We begin with a small protein and the surface it is meant to hold. The target is a DNA-binding transcriptional regulator of the PadR family, from Alphaproteobacteria; the chain shown may be one domain of it. The binder is a minibinder of 75 residues, folded as three helices joined by short loops.

Target sequence: MFAQGDLRFVVLKLISDKPSHGYEIIKAIEDRLAGAYSPSPGVVYPTLTLLEELGQIRVQEADGPRKLFAITPEGEAALDQNRGLVDTIFGRIAEINERHGGGPAPQIVRAMENLKMALRIRLSRGPLNADQVAAIASTLDDAAKAVEDS

Starting binder sequence: GLTEEEVERMRELLRPAFREEQREFLSEYLSEDSPEFDDRVDMYVDYFIDEMRELADEDEEEFEEMLALMERMLQ

Predicted starting complex, target first:
Amino acid sequence: MFAQGDLRFVVLKLISDKPSHGYEIIKAIEDRLAGAYSPSPGVVYPTLTLLEELGQIRVQEADGPRKLFAITPEGEAALDQNRGLVDTIFGRIAEINERHGGGPAPQIVRAMENLKMALRIRLSRGPLNADQVAAIASTLDDAAKAVEDS
Amino acid sequence: GLTEEEVERMRELLRPAFREEQREFLSEYLSEDSPEFDDRVDMYVDYFIDEMRELADEDEEEFEEMLALMERMLQ
């Protein structure tokens, strides 16, 4: 997904935005790419160590076993000196996010709300017998399959 | 929470996976033959496990997410 040097700047930028634990950096990358890419801990944790050795991040608080990393002035300078590359990397991230994920279209949201309301109304009329439960479940299973095939 | 037996089992599983990824990731910076190579593998594994232990005690949802990351790495 990214070159090794690109990941360093992604991690550095994310820590600049918010002091973070290693786990949180992995989740932040996954979220920004809408699940299209999730970096391995075996890549992220060494990247954090590299940034710390370069003086670009530091442990802000050692409350308990987890380290909380924050950016240093040296790290901020590194982002500024490489702004063009950083902007290019995050531009590519935004393109991947939009192509792969993004939020559901308003029409889909409305359809899901209508479905929830229909079920709520049906249940207010009284309990479902086994045949009715099976019919509703089958309808929902068919819709899920149709969505997966679209 | 994680027991000491679970932690040791996790370390045994994670160490080879972290070592393989470190070899691929750090080949330009740190020779596999250097005395620091395996020390760093152990450090990264311990760091990951420390986060797992804390989350196992404090946040079951995030713990489950870290478990999923571990399982994906071990594939």
């Amino acid at each position: 997904m990214f070159a090794q040097g690109d990941l360093r700047f992604v991690v550095l930028k994310l820590i600049s935005d918010k002091p973070s634990h290693g786990y949180e950096i992995i989740k932040a990358i996954e979220d920004r790419l809408a699940g299209a890419y999730s970096p391995s801990p075996g890549v992220v944790y060494p990247t954090l160590t590299l940034l710390e050795e370069l003086g670009q991040i530091r442990v802000q608080e050692a409350d308990g076993p987890r380290k909380l990393f924050a950016i240093t002035p040296e790290g901020e300078a590194a982002l500024d000196q490489n702004r063009g590359l950083v902007d290019t990397i995050f531009g590519r991230i935004a393109e991947i996010n939009e192509r792969h994920g993004g939020g559901p279209a308003p029409q889909i949201v409305r359809a899901m709300e209508n479905l929830k309301m229909a079920l709520r109304i049906r249940l207010s009329r009284g309990p479902l017998n086994a045949d009715q439960v099976a019919a509703i479940a089958s309808t929902l299973d068919d819709a899920a399959k149709a969505v997966e095939d679209s | 929470g994680l027991t000491e037996e679970e932690v040791e089992r996790m370390r045994e599983l994670l160490r080879p996976a972290f070592r393989e990824e470190q070899r691929e990731f750090l080949s330009e910076y740190l020779s596999e033959d250097s005395p620091e190579f395996d020390d760093r593998v152990d450090m990264y594994v311990d760091y990951f496990i420390d986060e797992m232990r804390e989350l196992a005690d404090e946040d079951e949802e995030e713990f489950e997410e870290m478990l999923a990351l571990m399982e994906r790495m071990l594939q």

Every structure here is modelled, and every change in binding is a computed prediction rather than a measurement.

In the starting pose, all three binder helices meet the target. From helix 1, F18 lies against the target's P41 and G42, E21 hydrogen-bonds to the target's S40 and to the backbone of G42, and F25 reaches the target's Q4, V43 and P46. Helix 2 brings a mixed group: R40 forms a salt bridge with the target's E53, while Y44, Y47 and F48 gather around the target's Y45, and E51 and E54 face its R66. Helix 3 sets E62, E65, M66 and L69 against the target's Y23, with M73 near its P41. So the target offers aromatic and proline surfaces, with charged residues between them.

At each step we substitute one or more binder residues and compare the result with the parent sequence, meaning the best design so far. Try to guess each outcome before reading on.

The first step is E51D + M73R. In the parent sequence, E51 on helix 2 hydrogen-bonds to the target's Y45 and to the backbone of its G22 and Y23, and also touches R66. M73, near the end of helix 3, rests against the target's P41. The predicted consequence of E51D + M73R: weakened binding. The parent sequence stays as it is. D51 keeps only Y45, while R73 gives up P41 for S40 and the backbone of S38. Aspartate keeps the charge but is one carbon shorter, which may be why it loses the backbone of G22 and Y23. The two substitutions came together, so we can't divide the blame.

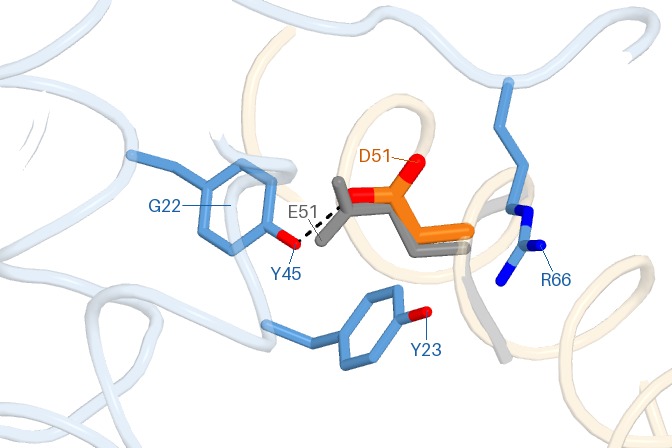
E51D on the binder: the old glutamate in gray, the new aspartate in orange, and the target's G22, Y23, Y45 and R66 in blue. In every panel, a dashed line is a polar contact in that particular model; the description keeps to bonds found in a majority of the models.

Next comes F25L + E65Y. F25 on helix 1 touches the target's Q4, V43 and P46, and its backbone hydrogen-bonds to Q4. E65 on helix 3 contacts the target's Y23 and forms a salt bridge with K27. F25L + E65Y probably improves binding, and by a large margin, so the prediction makes this pair the new parent sequence. L25 makes only slight contact with the target. Y65 hydrogen-bonds to the target's E30 and to the backbone of K27, and lies against K27 and R110. A plausible reason is that tyrosine combines a broad ring with a polar hydroxyl, so it can serve several neighbors at once. The pair was tested together, however, and the share owed to F25L is unknown.

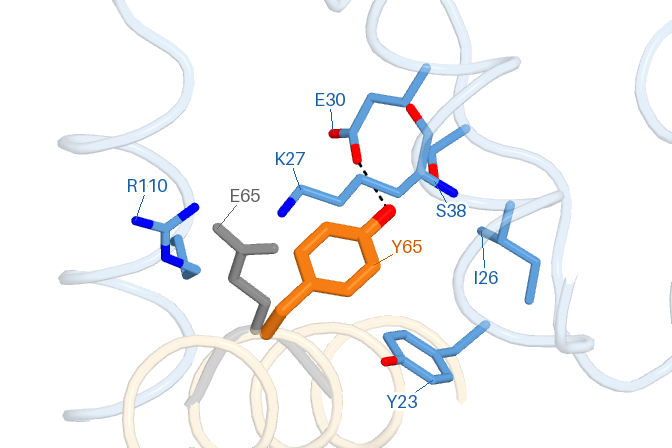
E65Y on the binder, with the target's Y23, I26, K27, E30, S38 and R110.

Now we try E62Q + M66Y + L74E, all on helix 3. E62 touches the target's Y23 and pairs with K27, M66 also meets Y23, and L74 lies against the target's R120. As far as binding the target goes, E62Q + M66Y + L74E is predicted to be strongly detrimental. The parent sequence is kept. The model doesn't settle on a reliable placement for this variant, so there are no new contacts to interpret. Glutamine does lose the charge that pairs with K27, but we can't tell whether that matters more than the other two changes.

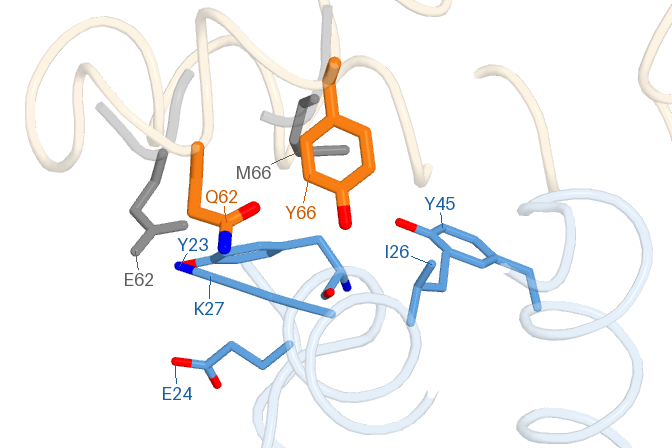
M66Y and E62Q on the binder, laid onto the earlier design's pose, with the target's Y23, E24, I26, K27 and Y45.

The following step is Y47D + Y65E. Y47 on helix 2 lies against the target's Y45 and K67; Y65 makes the contacts with K27, E30 and R110 just described. Predicted binding of this binder to the target, given Y47D + Y65E, drops. The parent sequence stays. D47 still touches Y45 and K67 and even gains a salt bridge with K67. E65 goes back to Y23 and K27, and gives up E30 and R110. The new ion pair evidently doesn't make up for what is lost, perhaps because two aromatic rings have gone.

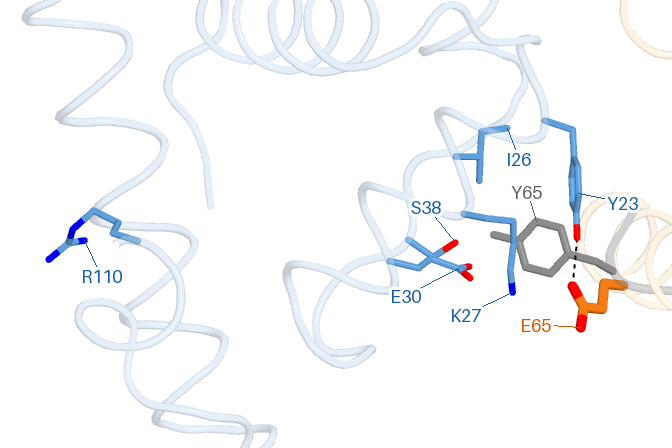
Y65E on the binder, with the target's Y23, I26, K27, E30, S38 and R110.

E71D is a single substitution on helix 3. E71 forms a salt bridge with the target's R120 and touches K116 and M117, but it also sits close to E113, which carries the same charge. If E71D were made, binding of this binder to the target would probably be left about where it was. The parent sequence keeps its glutamate. D71 makes no steady contact with the target, presumably because it is shorter. Losing an attraction and a repulsion together may roughly balance out.

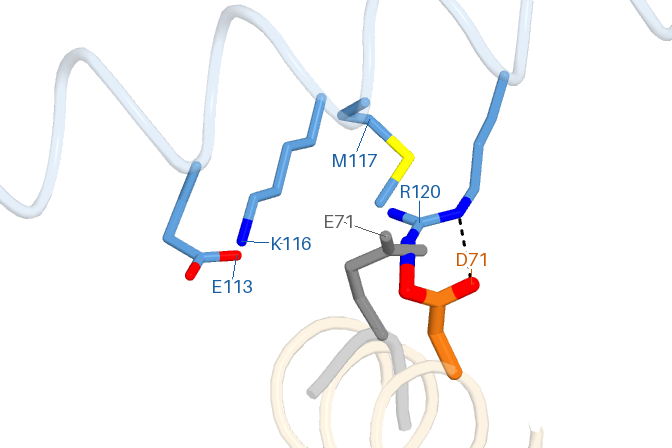
E71D on the binder, with the target's E113, K116, M117 and R120.

F18N tests helix 1 on its own. F18 lies against the target's P41 and G42. The predicted consequence of F18N: weakened binding. The parent sequence keeps F18. N18 has only a slight contact with G42 and none with P41. Because nothing else was changed, the loss can be assigned to this position, and the likely reason is that a small polar side chain is a poor partner for proline.

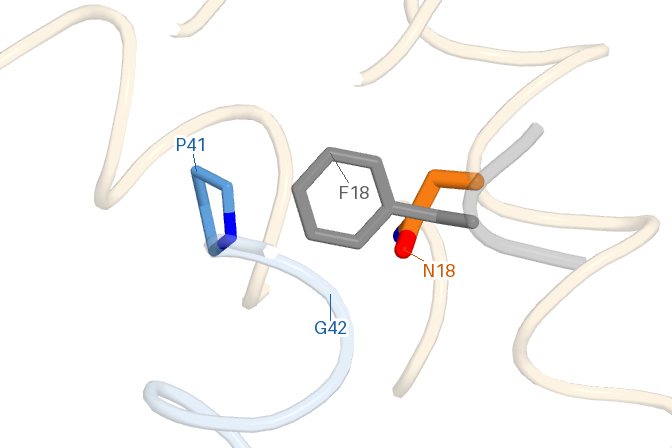
F18N on the binder, with the target's P41 and G42.

Y65R returns to helix 3, this time alone. Y65 touches the target's K27 and R110 and hydrogen-bonds to E30 and to the backbone of K27. Y65R probably impairs binding, and the predicted loss is large. The parent sequence keeps Y65. R65 stays near K27 and forms a salt bridge with E30, yet it loses R110 and the hydrogen bond to the backbone of K27. One well-placed ion pair isn't enough here, probably because arginine also brings positive charge toward a region that already holds K27 and R110.

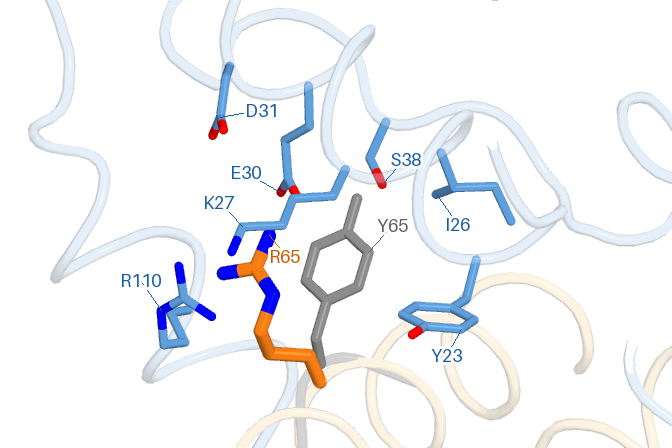
Y65R on the binder, with the target's Y23, I26, K27, E30, D31, S38 and R110.

The next step is E21R + M43Q + E61A. E21 on helix 1 hydrogen-bonds to the target's S40 and to the backbone of G42. M43 on helix 2 makes a slight contact with T49, and E61 on helix 3 forms a salt bridge with R110. As far as binding the target goes, E21R + M43Q + E61A is predicted to be detrimental. The parent sequence stays. R21 touches G42 and V43 without those hydrogen bonds, Q43 is much like M43 in its contact, and A61 has no steady contact. The loss of polar partners at positions 21 and 61 is a reasonable suspect, though the set can't be separated.

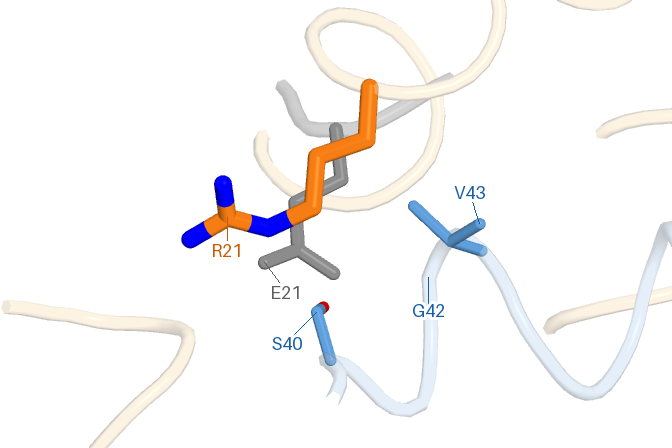
E21R on the binder, with the target's S40, G42 and V43.

S27P + Y44W + Y65R combines a familiar substitution with two new ones. S27 on helix 1 has no steady contact with the target, Y44 on helix 2 lies against P46 and T49, and Y65 is as before. Predicted binding of this binder to the target, given S27P + Y44W + Y65R, drops sharply. None of the three is carried forward. P27 still touches nothing, W44 keeps P46 and hydrogen-bonds to T49, and R65 again pairs with E30. Since Y65R alone was already predicted to cost a great deal, it may account for much of this; the other two remain untested by themselves.

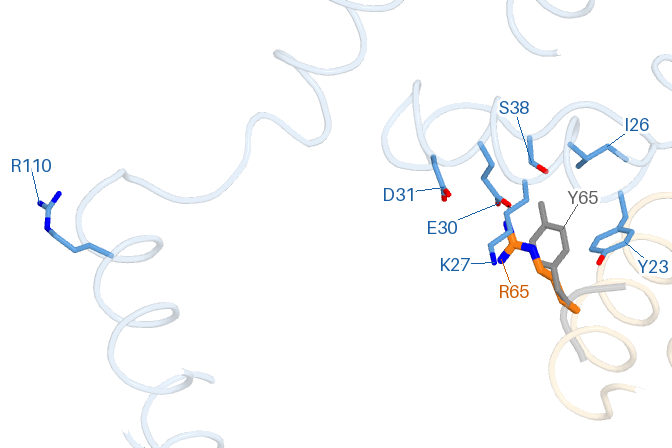
Y65R on the binder, within the three-substitution variant, with the target's Y23, I26, K27, E30, D31, S38 and R110.

L67T + M73S trims two nonpolar residues on helix 3. L67 makes light contact with the target's N114 and M117, and M73 rests against P41. If L67T + M73S were made, binding of this binder to the target would probably be badly compromised. The parent sequence keeps both residues. T67 has no steady contact, and S73 only grazes S40 and P41. Both replacements are smaller and more polar, which probably leaves less nonpolar surface in contact, but we can't say which one costs more.

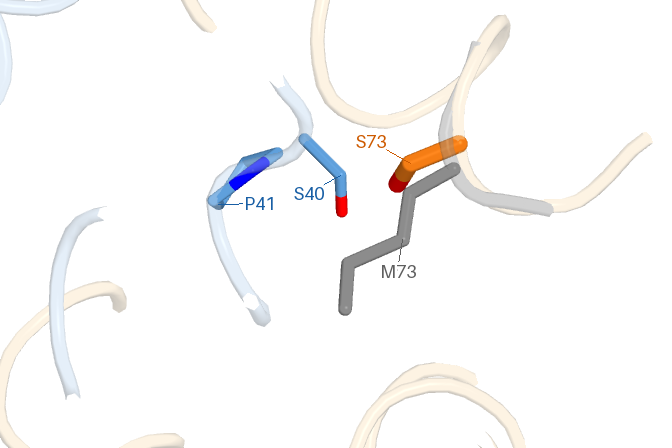
M73S on the binder, with the target's S40 and P41.

L55E + Y65D puts two acids where there were none. L55 on helix 2 lies against the target's Y23; Y65 holds its usual partners. The predicted consequence of L55E + Y65D: severely weakened binding. The parent sequence stays. No dependable placement comes out of the model, so the contacts can't explain the result. Both substitutions do remove a bulky side chain in favor of a charged one, at positions facing the target.

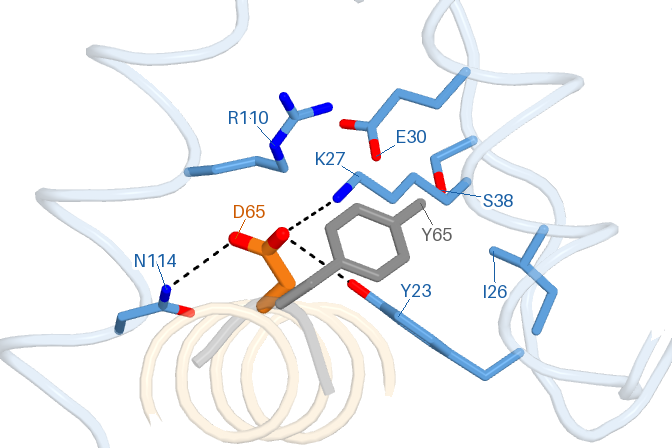
Y65D on the binder, with the target's Y23, I26, K27, E30, S38, R110 and N114.

Q22A is a single substitution on helix 1, where Q22 makes no steady contact with the target. Q22A probably improves binding, by prediction, and becomes part of the parent sequence. A22 now touches the target's P46. Alanine is small and nonpolar, which probably suits a position beside proline better than a polar amide does.

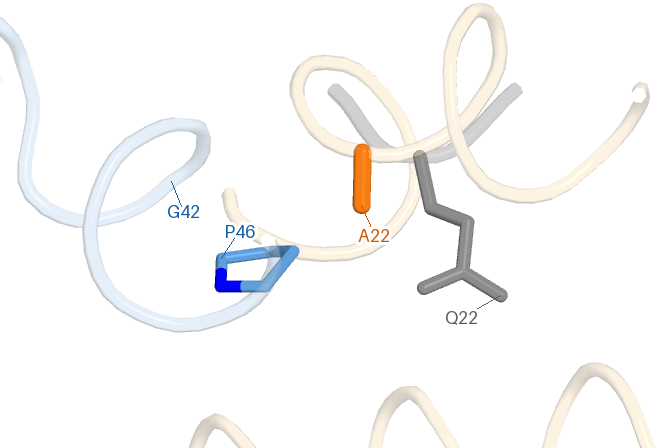
Q22A on the binder, with the target's G42 and P46.

M10E + E24T + M43L changes helix 1 twice and helix 2 once. M10 and E24 make only light contacts, with the target's I121 and Q4, while M43 now rests against T49. As far as binding the target goes, M10E + E24T + M43L is predicted to be strongly detrimental. The parent sequence is kept. The binder shifts in its pose, and none of the three new residues has a steady contact. With the whole arrangement moved, the contacts don't show which substitution is responsible.

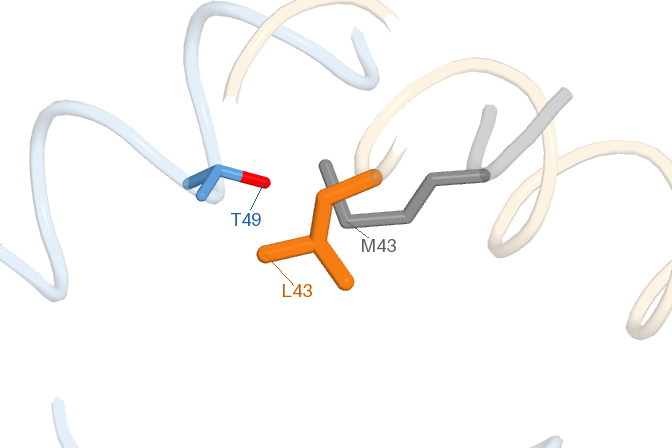
M43L on the binder, with the target's T49.

E51L + E58Q + L67K mixes losses and gains of charge. E51 hydrogen-bonds to the target's Y45 and to the backbone of G22 and Y23, E58 forms a salt bridge with R66, and L67 lightly touches N114 and M117. Predicted binding of this binder to the target, given E51L + E58Q + L67K, falls a long way. The parent sequence stays. L51 still lies against Y45 and R66, Q58 only brushes R66 and D63, and K67 makes fuller contact with N114 and M117. More contact at position 67 doesn't rescue the design; leucine can't form the hydrogen bonds of E51, and that may be part of the cost.

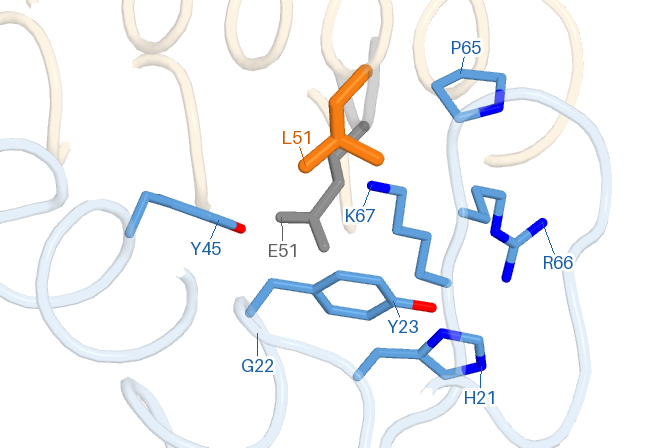
E51L on the binder, with the target's H21, G22, Y23, Y45, P65, R66 and K67.

L13A is another single substitution on helix 1. L13 lies against the target's R120. If L13A were made, binding of this binder to the target would probably be all but untouched. The parent sequence keeps L13. A13 has no steady contact, so this contact seems to contribute little, perhaps because a leucine gains little from a charged neighbor.

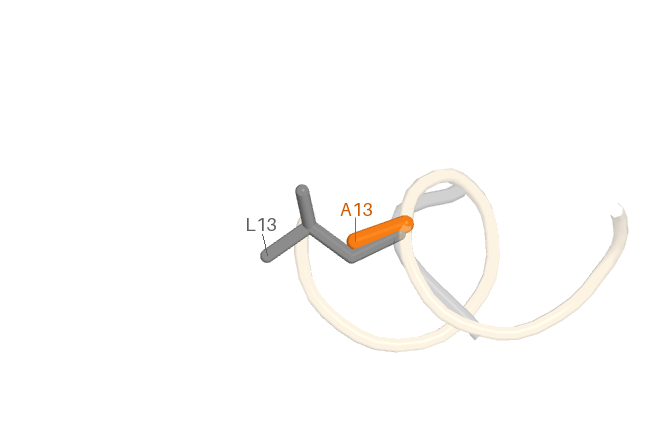
L13A on the binder, where no target residue is close enough to be drawn.

L30V + L55N + E64L touches a loop and two helices. L30 has no steady contact with the target, L55 lies against Y23, and E64 reaches N114 only through its backbone. The predicted consequence of L30V + L55N + E64L: strengthened binding. All three enter the parent sequence. V30 still touches nothing; N55 keeps Y23 and adds a hydrogen bond to R66; L64 lies against N114, M117 and A118. A nonpolar side chain beside M117 and A118 is a sensible match, though the gain belongs to the set until its members are tested apart.

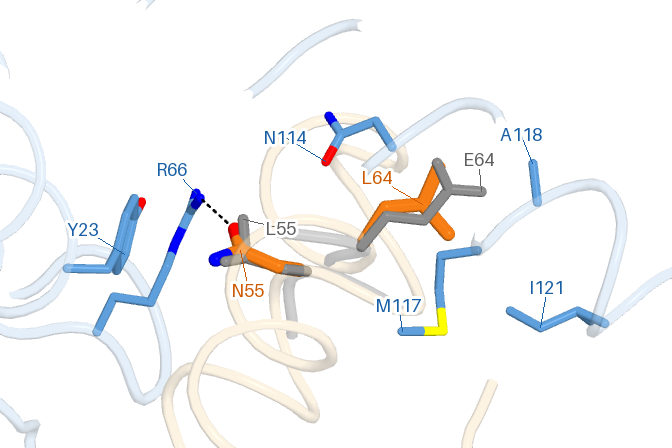
E64L and L55N on the binder, with the target's Y23, R66, N114, M117, A118 and I121.

N55R + D59L + E71R builds on that new parent sequence. N55 touches Y23 and hydrogen-bonds to R66, D59 in the loop makes no steady contact, and E71 forms a salt bridge with R120. N55R + D59L + E71R probably impairs binding, and by a large margin. The parent sequence stays. The model gives no trustworthy placement. Still, arginine at 55 and 71 would put positive charge where the parent sequence meets R66 and R120, so repulsion is a likely contributor.

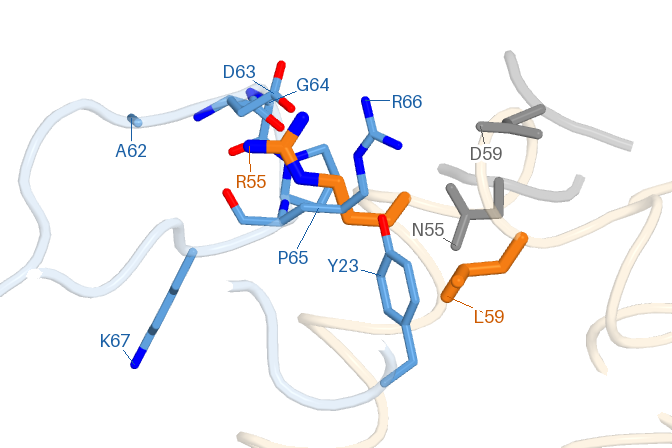
N55R and D59L on the binder, laid onto the earlier design's pose, with the target's Y23, A62, D63, G64, P65, R66 and K67.

F48H is made alone on helix 2, where F48 lies against the target's P41 and Y45. As far as binding the target goes, F48H is predicted to be strongly detrimental. The parent sequence keeps F48. Again no reliable placement emerges, so there are no new contacts to compare. Histidine is also aromatic, but it is smaller and more polar, which probably suits this nonpolar patch less well.

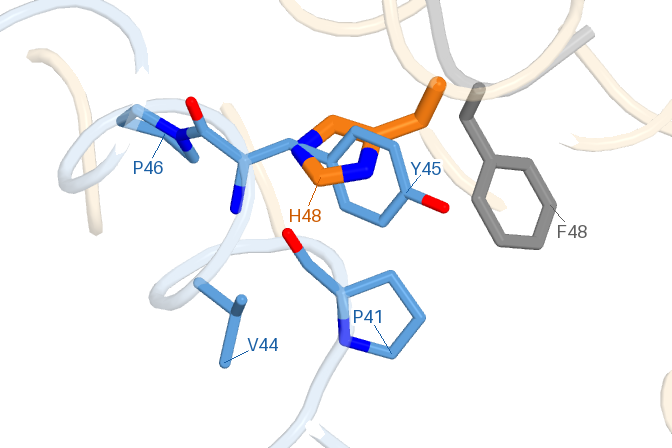
F48H on the binder, laid onto the earlier design's pose, with the target's P41, V44, Y45 and P46.

The best design overall is therefore the parent sequence that came out of L30V + L55N + E64L. Relative to the start it carries Q22A, F25L, L30V, L55N, E64L and E65Y, and its binding is predicted to be far better than that of the starting design.

Final binder sequence: GLTEEEVERMRELLRPAFREEARELLSEYVSEDSPEFDDRVDMYVDYFIDEMRENADEDEEEFLYMLALMERMLQ

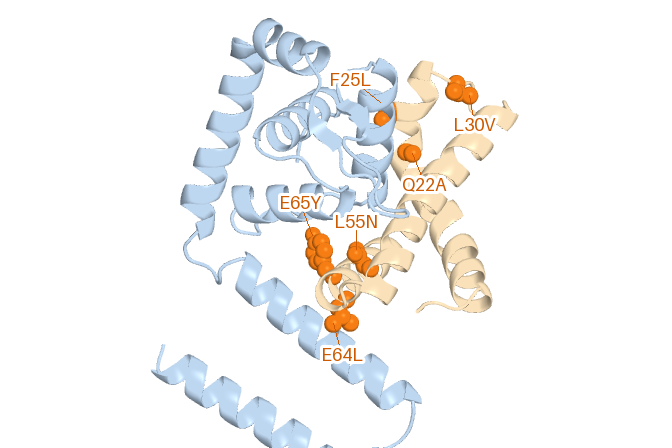
The whole final complex, with the target in pale blue, the binder in pale orange, and the side chains that differ from the start as orange spheres.

What does this target want from a binder? The predictions favor nonpolar side chains around its P41, G42 and P46. F18 and F48 carry the clearest evidence, since each was replaced alone and binding was predicted to fall, heavily for F48. A small alanine at 22 suits the edge of P46. M73 also meets P41, and both replacements tried there, arginine and serine, came in losing sets.

On helix 3, position 65 favors tyrosine, which reaches K27, E30 and R110 together. Arginine there is predicted to be costly by itself, and the acids appeared only in weaker variants, always with company. Leucine at 64 fits the N114, M117 and A118 patch, and leucine at 67 is best left alone, though the evidence for both comes from combined substitutions.

The polar contacts need the right length as well as the right charge. The predictions favor glutamate at 51, where neither aspartate nor leucine held up in combination, and probably at 21. At 55, asparagine came in with a gain, while glutamate and arginine came in with large losses. Near the target's K27, R66, R110 and R120, added positive charge looks risky. Some contacts matter less: shortening E71 or trimming L13 is predicted to change little. A contact is worth protecting when the predictions say its loss costs something, and a single substitution is the cleanest way to find out.